Biochemist: A tyrosine, with its broad ring and polar tip, sits amid the helical site on our target, a bacterial DUF2508 domain-containing protein. The binder is a nanobody, and both chains are numbered sequentially.

Target: MTEEARVFFLRKRRERAEDTERRALLEGLGQTRSLIAQAYAGFNAAKDPDLIESYVFEINALQARYSYLLRRVKELDGEAQAQPG

Starting nanobody: EVQLVESGGGLVKPGGSLRLSCAASGFTFSDYFLAWFRQAPGKEREFVSAIKIDGSTEYADSVKGRFTISRDNAKNSLYLQMNSLRAEDTAVYYCAAFRYGLGYDSGMLVLQYWGQGTLVTVSS

Predicted structure:
């Protein structure tokens, strides 16, 4: 196996791993967005004071998770763009 | 740029009344779920009252019948009329505004704005 062939195989393995992680992160973003929408709907419909406050905590936690996932996707997109193919 | 500013807090004797105001700048209240929360020293923040976009209101059991929430969209202001005040009403009172919105780049799908609070002390 030549050095050029070794570099080619290692690059292809890395690219497939990044594609898999990117797809998982995008799925997580969609799921988290759906949970935020559901939490807001519950918040807006709630009549119990404890439930209203519980939804505020839930929305805050979910938005932190969404922000993390969004940052991770942007990092993978920035890394792919910095490695011209 | 967006601000909520509470006012009207102060020292009052038990049985007295205060009216809190919250003025918004940088956005309009008409599309927002508006609420008052309070936090007494050493305790967790708690919900006090809300007025929803459709005008319906909610109150914590501890304040129902004594407090009245209202809004004036023309003045971009939220109010809390507090009557028959008790020592346990002593807290910093916060105005808050919530709206579901699209914030892909910000990571914030529910917009939340909070004031810095106004102190209400109920004491002899």

Structural biologist: Every structure and every effect on binding here comes from computation, with nothing measured.

Biochemist: The first trial is E58Y+Y100L. The binder's E58, in CDR2, rests against target K47 and I52, and its Y100, in CDR3, against A37 and Y40. What happens?

Structural biologist: The pair scores below the start and is dropped. Y58 keeps the same partners, while L100 retains only target Y40. Binder F33 trades target N44 for I52, but the contacts don't reveal which substitution is responsible.

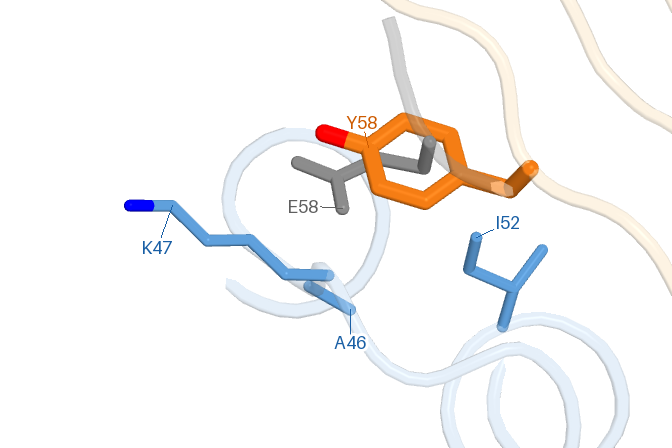
E58Y near target A46, K47 and I52, with the old side chain gray, the new one orange and target residues blue. Here and below, any dashes link polar atoms that lie close in one sampled model; the text goes by what most predictions agree on, which may be fewer bonds.

Biochemist: What about Y100L+M108P? M108, also in CDR3, only grazes target Q63.

Structural biologist: This is favored by the calculation and becomes the parent sequence. P108 settles against target Q63, and the binder's G103 backbone gains a hydrogen bond to target R33. Proline may steady the loop, though neither substitution is tested alone.

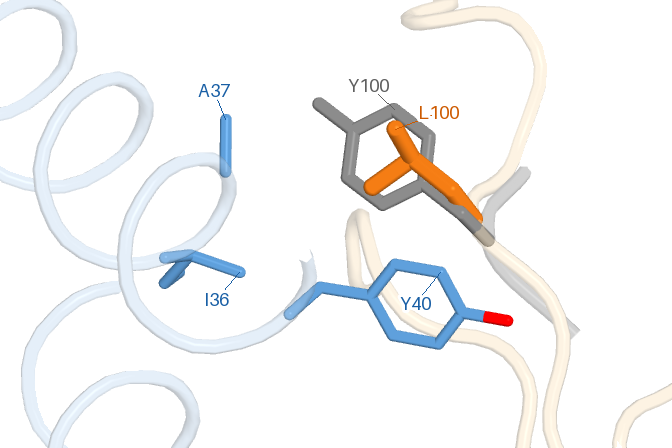
Y100L beside target I36, A37 and Y40.

Biochemist: Next is E58Y+Y104K. E58 still meets target K47 and I52, while Y104 in CDR3 hydrogen-bonds through its backbone to target R33.

Structural biologist: Predicted affinity is much lower. Y58 keeps only target K47, K104 finds no lasting partner, and both backbone bonds from binder positions 103 and 104 disappear. A lysine near the target's arginine may suffer charge repulsion.

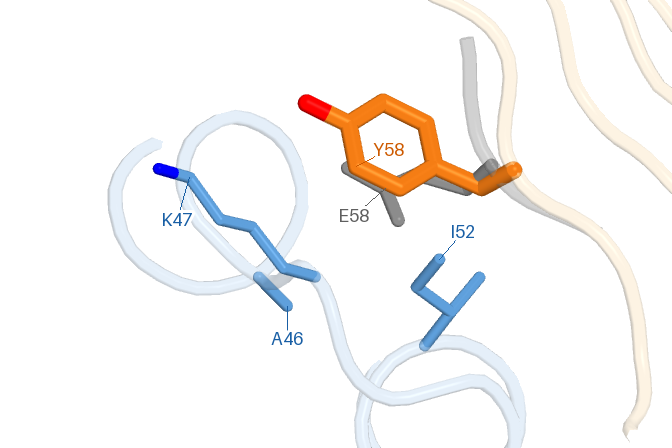
E58Y with target A46, K47 and I52.

Biochemist: And R99G+Q112N, both in CDR3? R99 brushes target Y40, and Q112 hydrogen-bonds to target N60.

Structural biologist: They are strongly disfavored by the calculation. N112 actually bonds to both N60 and Q63 on the target, but G99 has no stable contact and binder G103 loses its bond. Glycine might make the loop too flexible.

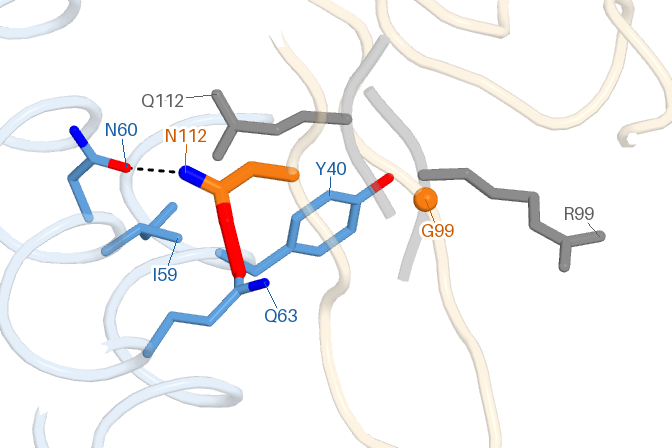
Q112N and R99G among target Y40, I59, N60 and Q63.

Biochemist: How does F33M+D105M fare? F33 in CDR1 lies against target F43 and N44, and D105 in CDR3 skims target Y66 and L70.

Structural biologist: It is predicted to weaken binding greatly. Both methionines keep the old partners, so the contacts explain little. Losing a flat ring or a negative charge could matter.

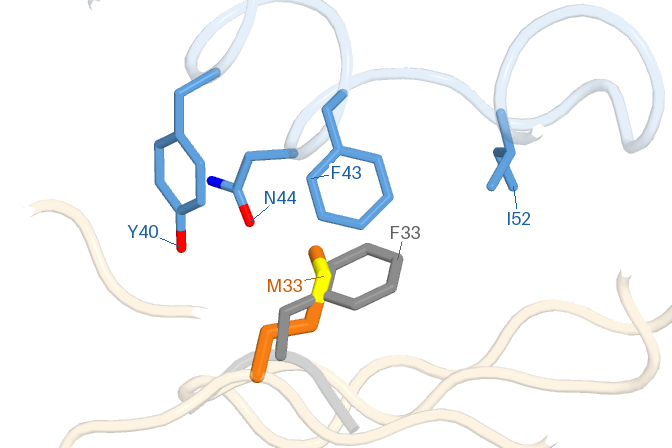
F33M near target Y40, F43, N44 and I52.

Biochemist: Take R99Y+L109V. R99 lightly meets target Y40. L109 in CDR3 nestles against target R33, I36 and A37, with a backbone bond to Q63.

Structural biologist: That scores far below the parent sequence. Y99 remains marginal, and V109 keeps only a faint contact with target I36. Valine, shorter and branched closer to the backbone, probably cannot match leucine's reach.

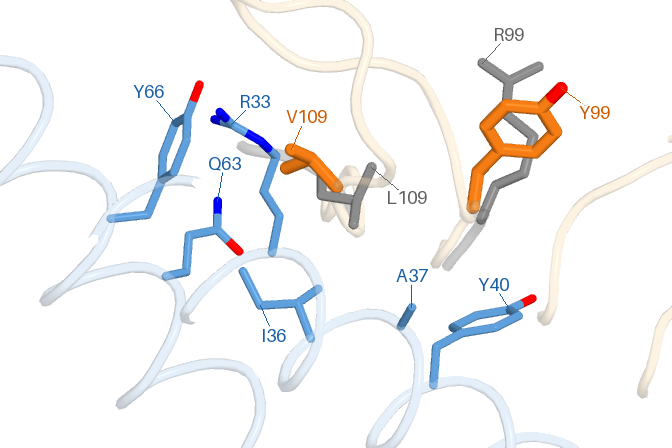
L109V and R99Y with target R33, I36, A37, Y40, Q63 and Y66.

Biochemist: What of L100Y+V110D? L100 touches target Y40, while V110 in CDR3 contacts target Y40 and I59 and bonds to Q63 through its backbone.

Structural biologist: The combination is predicted to be very harmful. No reliable binding arrangement emerges, so there are no contacts to read. Since Y100 is accommodated in the starting design, I suspect the charge placed against a hydrophobic patch.

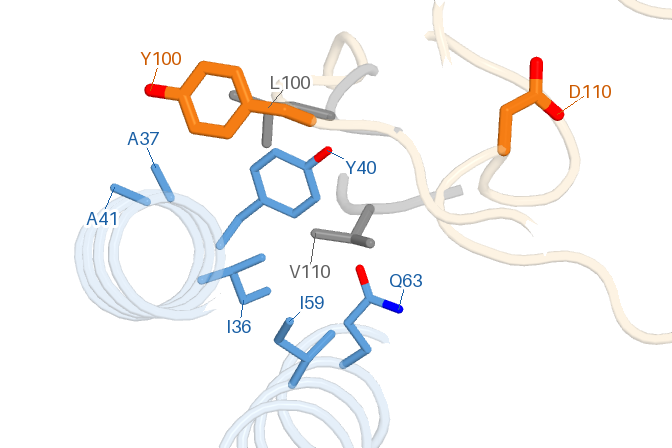
V110D and L100Y laid onto the earlier design's pose, near target A37, Y40, I59 and Q63.

Biochemist: Then comes E58T+Q112L, replacing the glutamate beside target K47 and I52 and the glutamine bonded to target N60.

Structural biologist: Predicted affinity is higher, and both substitutions join the parent sequence. The pose shifts: T58 meets target P49 and I52, while L112 lies against target I59 and N60 and makes a backbone bond to Q63. The binder's framework F37 also gains target V56 and F57. Better hydrophobic packing along this helix plausibly outweighs a few lost contacts, though the credit belongs to the pair.

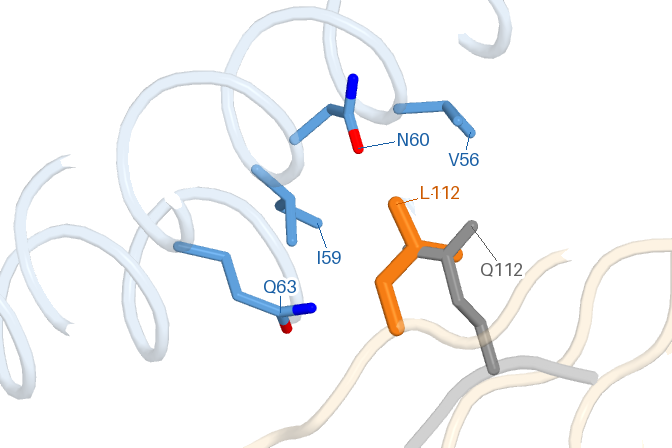
Q112L beside target V56, I59, N60 and Q63.

Biochemist: From there, what does F33L+L111N do? F33 now contacts target Y40, F43 and N44, and L111 in CDR3 just reaches target Q63.

Structural biologist: The calculation disfavors it heavily. L33 keeps those partners and N111 has no persistent contact, while binder Y104 loses target L26 and L29. L111 may support the loop's shape, or leucine may fit the target's aromatic patch less well than a ring does.

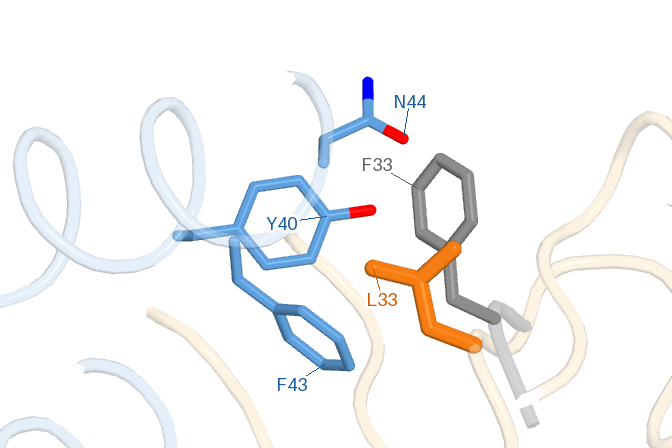
F33L against target Y40, F43 and N44.

Biochemist: And Y104F+L111N? L111 is again at the fringe. In this parent sequence, Y104 lies among target L26, L29, L70 and V73, hydrogen-bonding to D77 and, through its backbone, to Y66.

Structural biologist: It scores far below the parent sequence. F104 sits against target R33 instead, and binder D105 loses its salt bridge to that arginine. The tyrosine hydroxyl may hold the ring in place through target D77, but L111N clouds that inference.

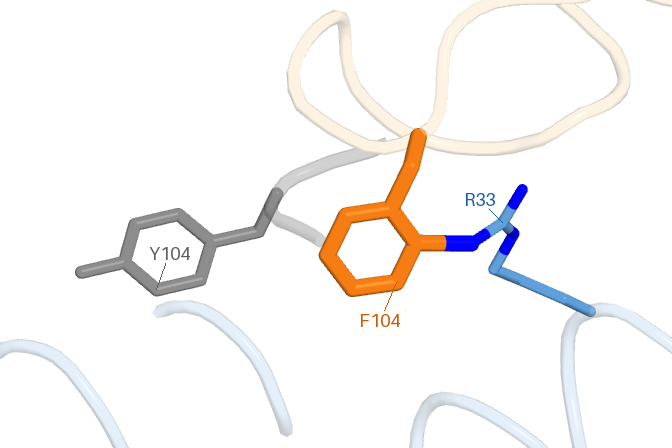
Y104F near target R33, with the old binder laid onto the new pose.

Biochemist: F33Y+Y104G changes two binder rings, one against target Y40, F43 and N44, the other in that leucine-rich patch. What follows?

Structural biologist: Binding is predicted to weaken sharply. Y33 keeps its neighbors and adds a hydrogen bond to target N44, whereas G104 merely grazes target R33. Emptying the hydrophobic patch seems the likelier cost.

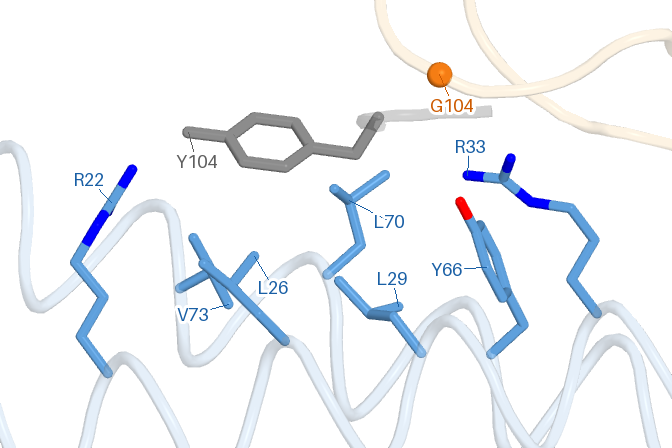
Y104G with target L26, L29, R33, Y66, L70 and V73.

Biochemist: How about T58Y+Y104P? T58 touches target P49 and I52, and Y104 occupies the same patch.

Structural biologist: Predicted affinity is far lower. Y58 contacts target K47 and I52, while P104 makes no consistent contact. Proline offers neither tyrosine's reach nor its hydroxyl, although bulk at binder position 58 may contribute too.

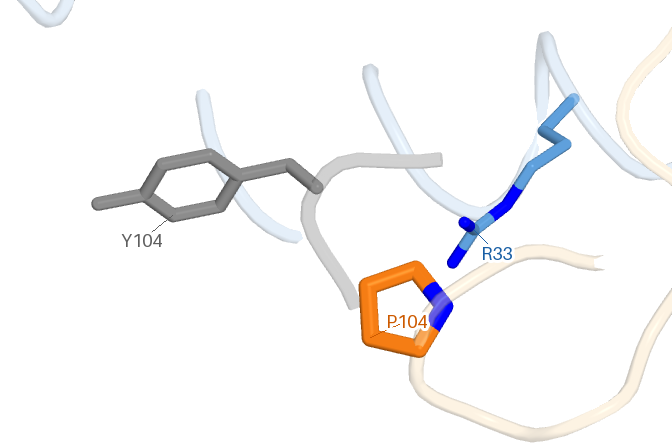
Y104P and target R33, with the old binder laid onto the new pose.

Biochemist: Consider K52W+L112N. K52 in CDR2 hydrogen-bonds to the target backbone at N44 and A46, and L112 engages target I59, N60 and Q63.

Structural biologist: This is strongly disfavored by the calculation, which finds no trustworthy pose. Tryptophan probably cannot replace lysine's bonds to the carbonyls at the helix end, and asparagine would give up leucine's hydrophobic surface.

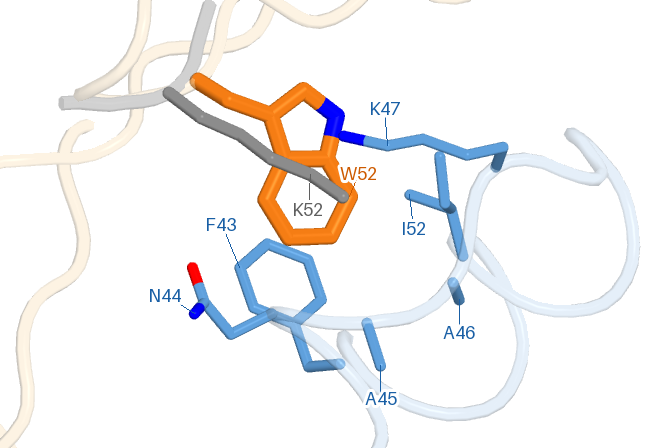
K52W near target F43, N44, A46, K47 and I52.

Biochemist: What happens with F98Y+Y104R? F98 in CDR3 sits among target Y40, F43, V56 and I59, and Y104 spans the target's leucines and D77.

Structural biologist: The pair is predicted to be severely harmful, and its placement is too uncertain to interpret. Both substitutions add polarity in largely hydrophobic surroundings, so either could be costly.

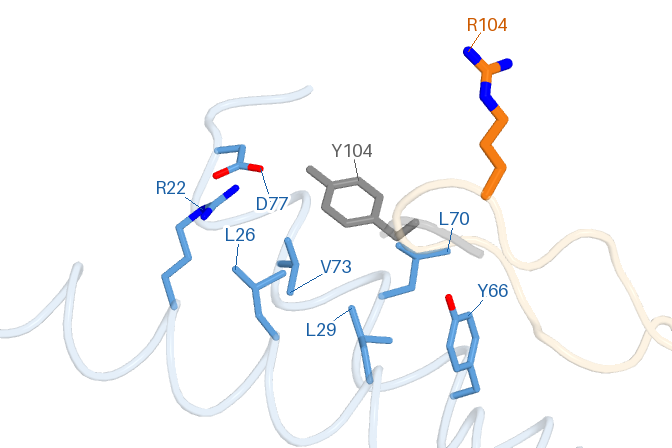
Y104R laid onto the earlier design's pose, among target L26, L29, L70, V73 and D77.

Biochemist: And G107D+L109G, within CDR3? G107 brushes target R33, while L109 now leans on target R33 and Y66.

Structural biologist: That variant scores well below the parent sequence, a large drop. D107 only skims target R33 and Y66, G109 loses steady contact, and binder Y104 loses target L26 and L29. The leucine may help brace the neighboring stretch of loop.

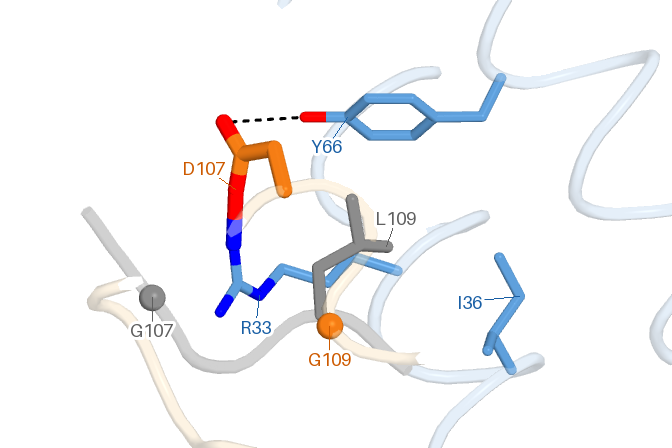
L109G and G107D beside target R33, I36 and Y66.

Biochemist: What about L109W+V110Q? L109 has those same partners, and V110 rests on target Y40.

Structural biologist: It is predicted to weaken binding greatly. W109 retains target R33 and Y66, but Q110 leaves Y40 and hardly reaches Q63. Binder Y104 again loses target L26 and L29. Extra bulk or polarity may displace the loop.

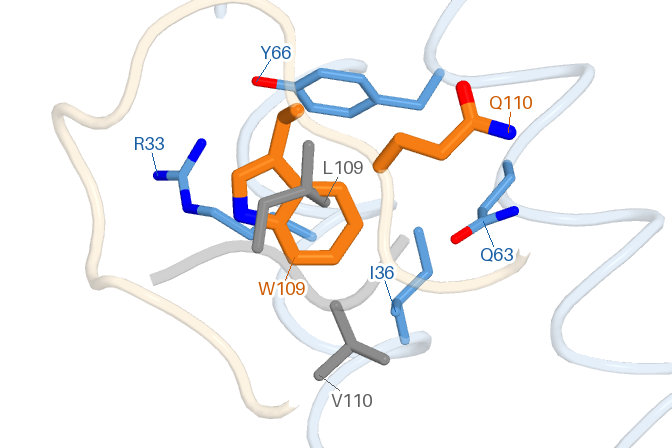
L109W and V110Q near target R33, I36, Q63 and Y66, with the old binder laid onto the new pose.

Biochemist: Which design is best overall?

Structural biologist: The one carrying E58T+Y100L+M108P+Q112L. It scores far above the start, with moderate confidence in its predicted interface.

Its sequence: EVQLVESGGGLVKPGGSLRLSCAASGFTFSDYFLAWFRQAPGKEREFVSAIKIDGSTTYADSVKGRFTISRDNAKNSLYLQMNSLRAEDTAVYYCAAFRLGLGYDSGPLVLLYWGQGTLVTVSS

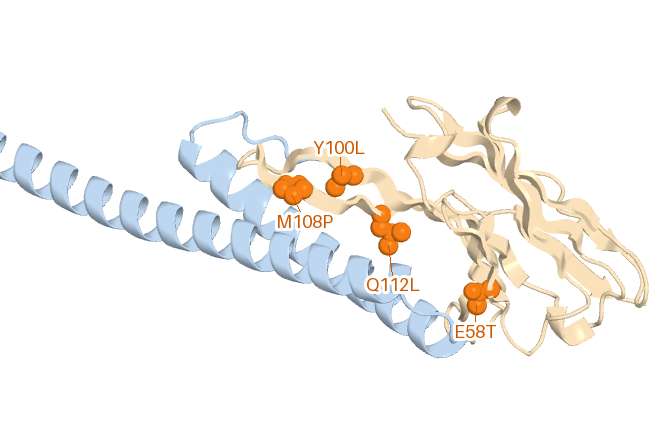
The whole final complex, with the target pale blue, the binder pale orange and side chains that differ from the start as orange spheres.

Biochemist: So what does this target want from a binder?

Structural biologist: The predictions favor hydrophobic coverage of its helices, secured by a few polar bonds. On the binder, that means aromatic F33 and F98 around target Y40 and F43, framework F37 and F47 along the stretch from target P49 to F57, and tyrosine at 104 to reach both the target's leucines and D77. Binder K52 supplies hydrogen bonds to the target backbone, and D105 pairs with target R33.

They also favor compact threonine at binder position 58, proline at 108, leucine at 109 and 112, and valine at 110. They disfavor designs that replace Y104, put tyrosine at 58, shrink L109, or make 110 or 111 polar. Because the substitutions all come in pairs, each single-position preference remains an inference.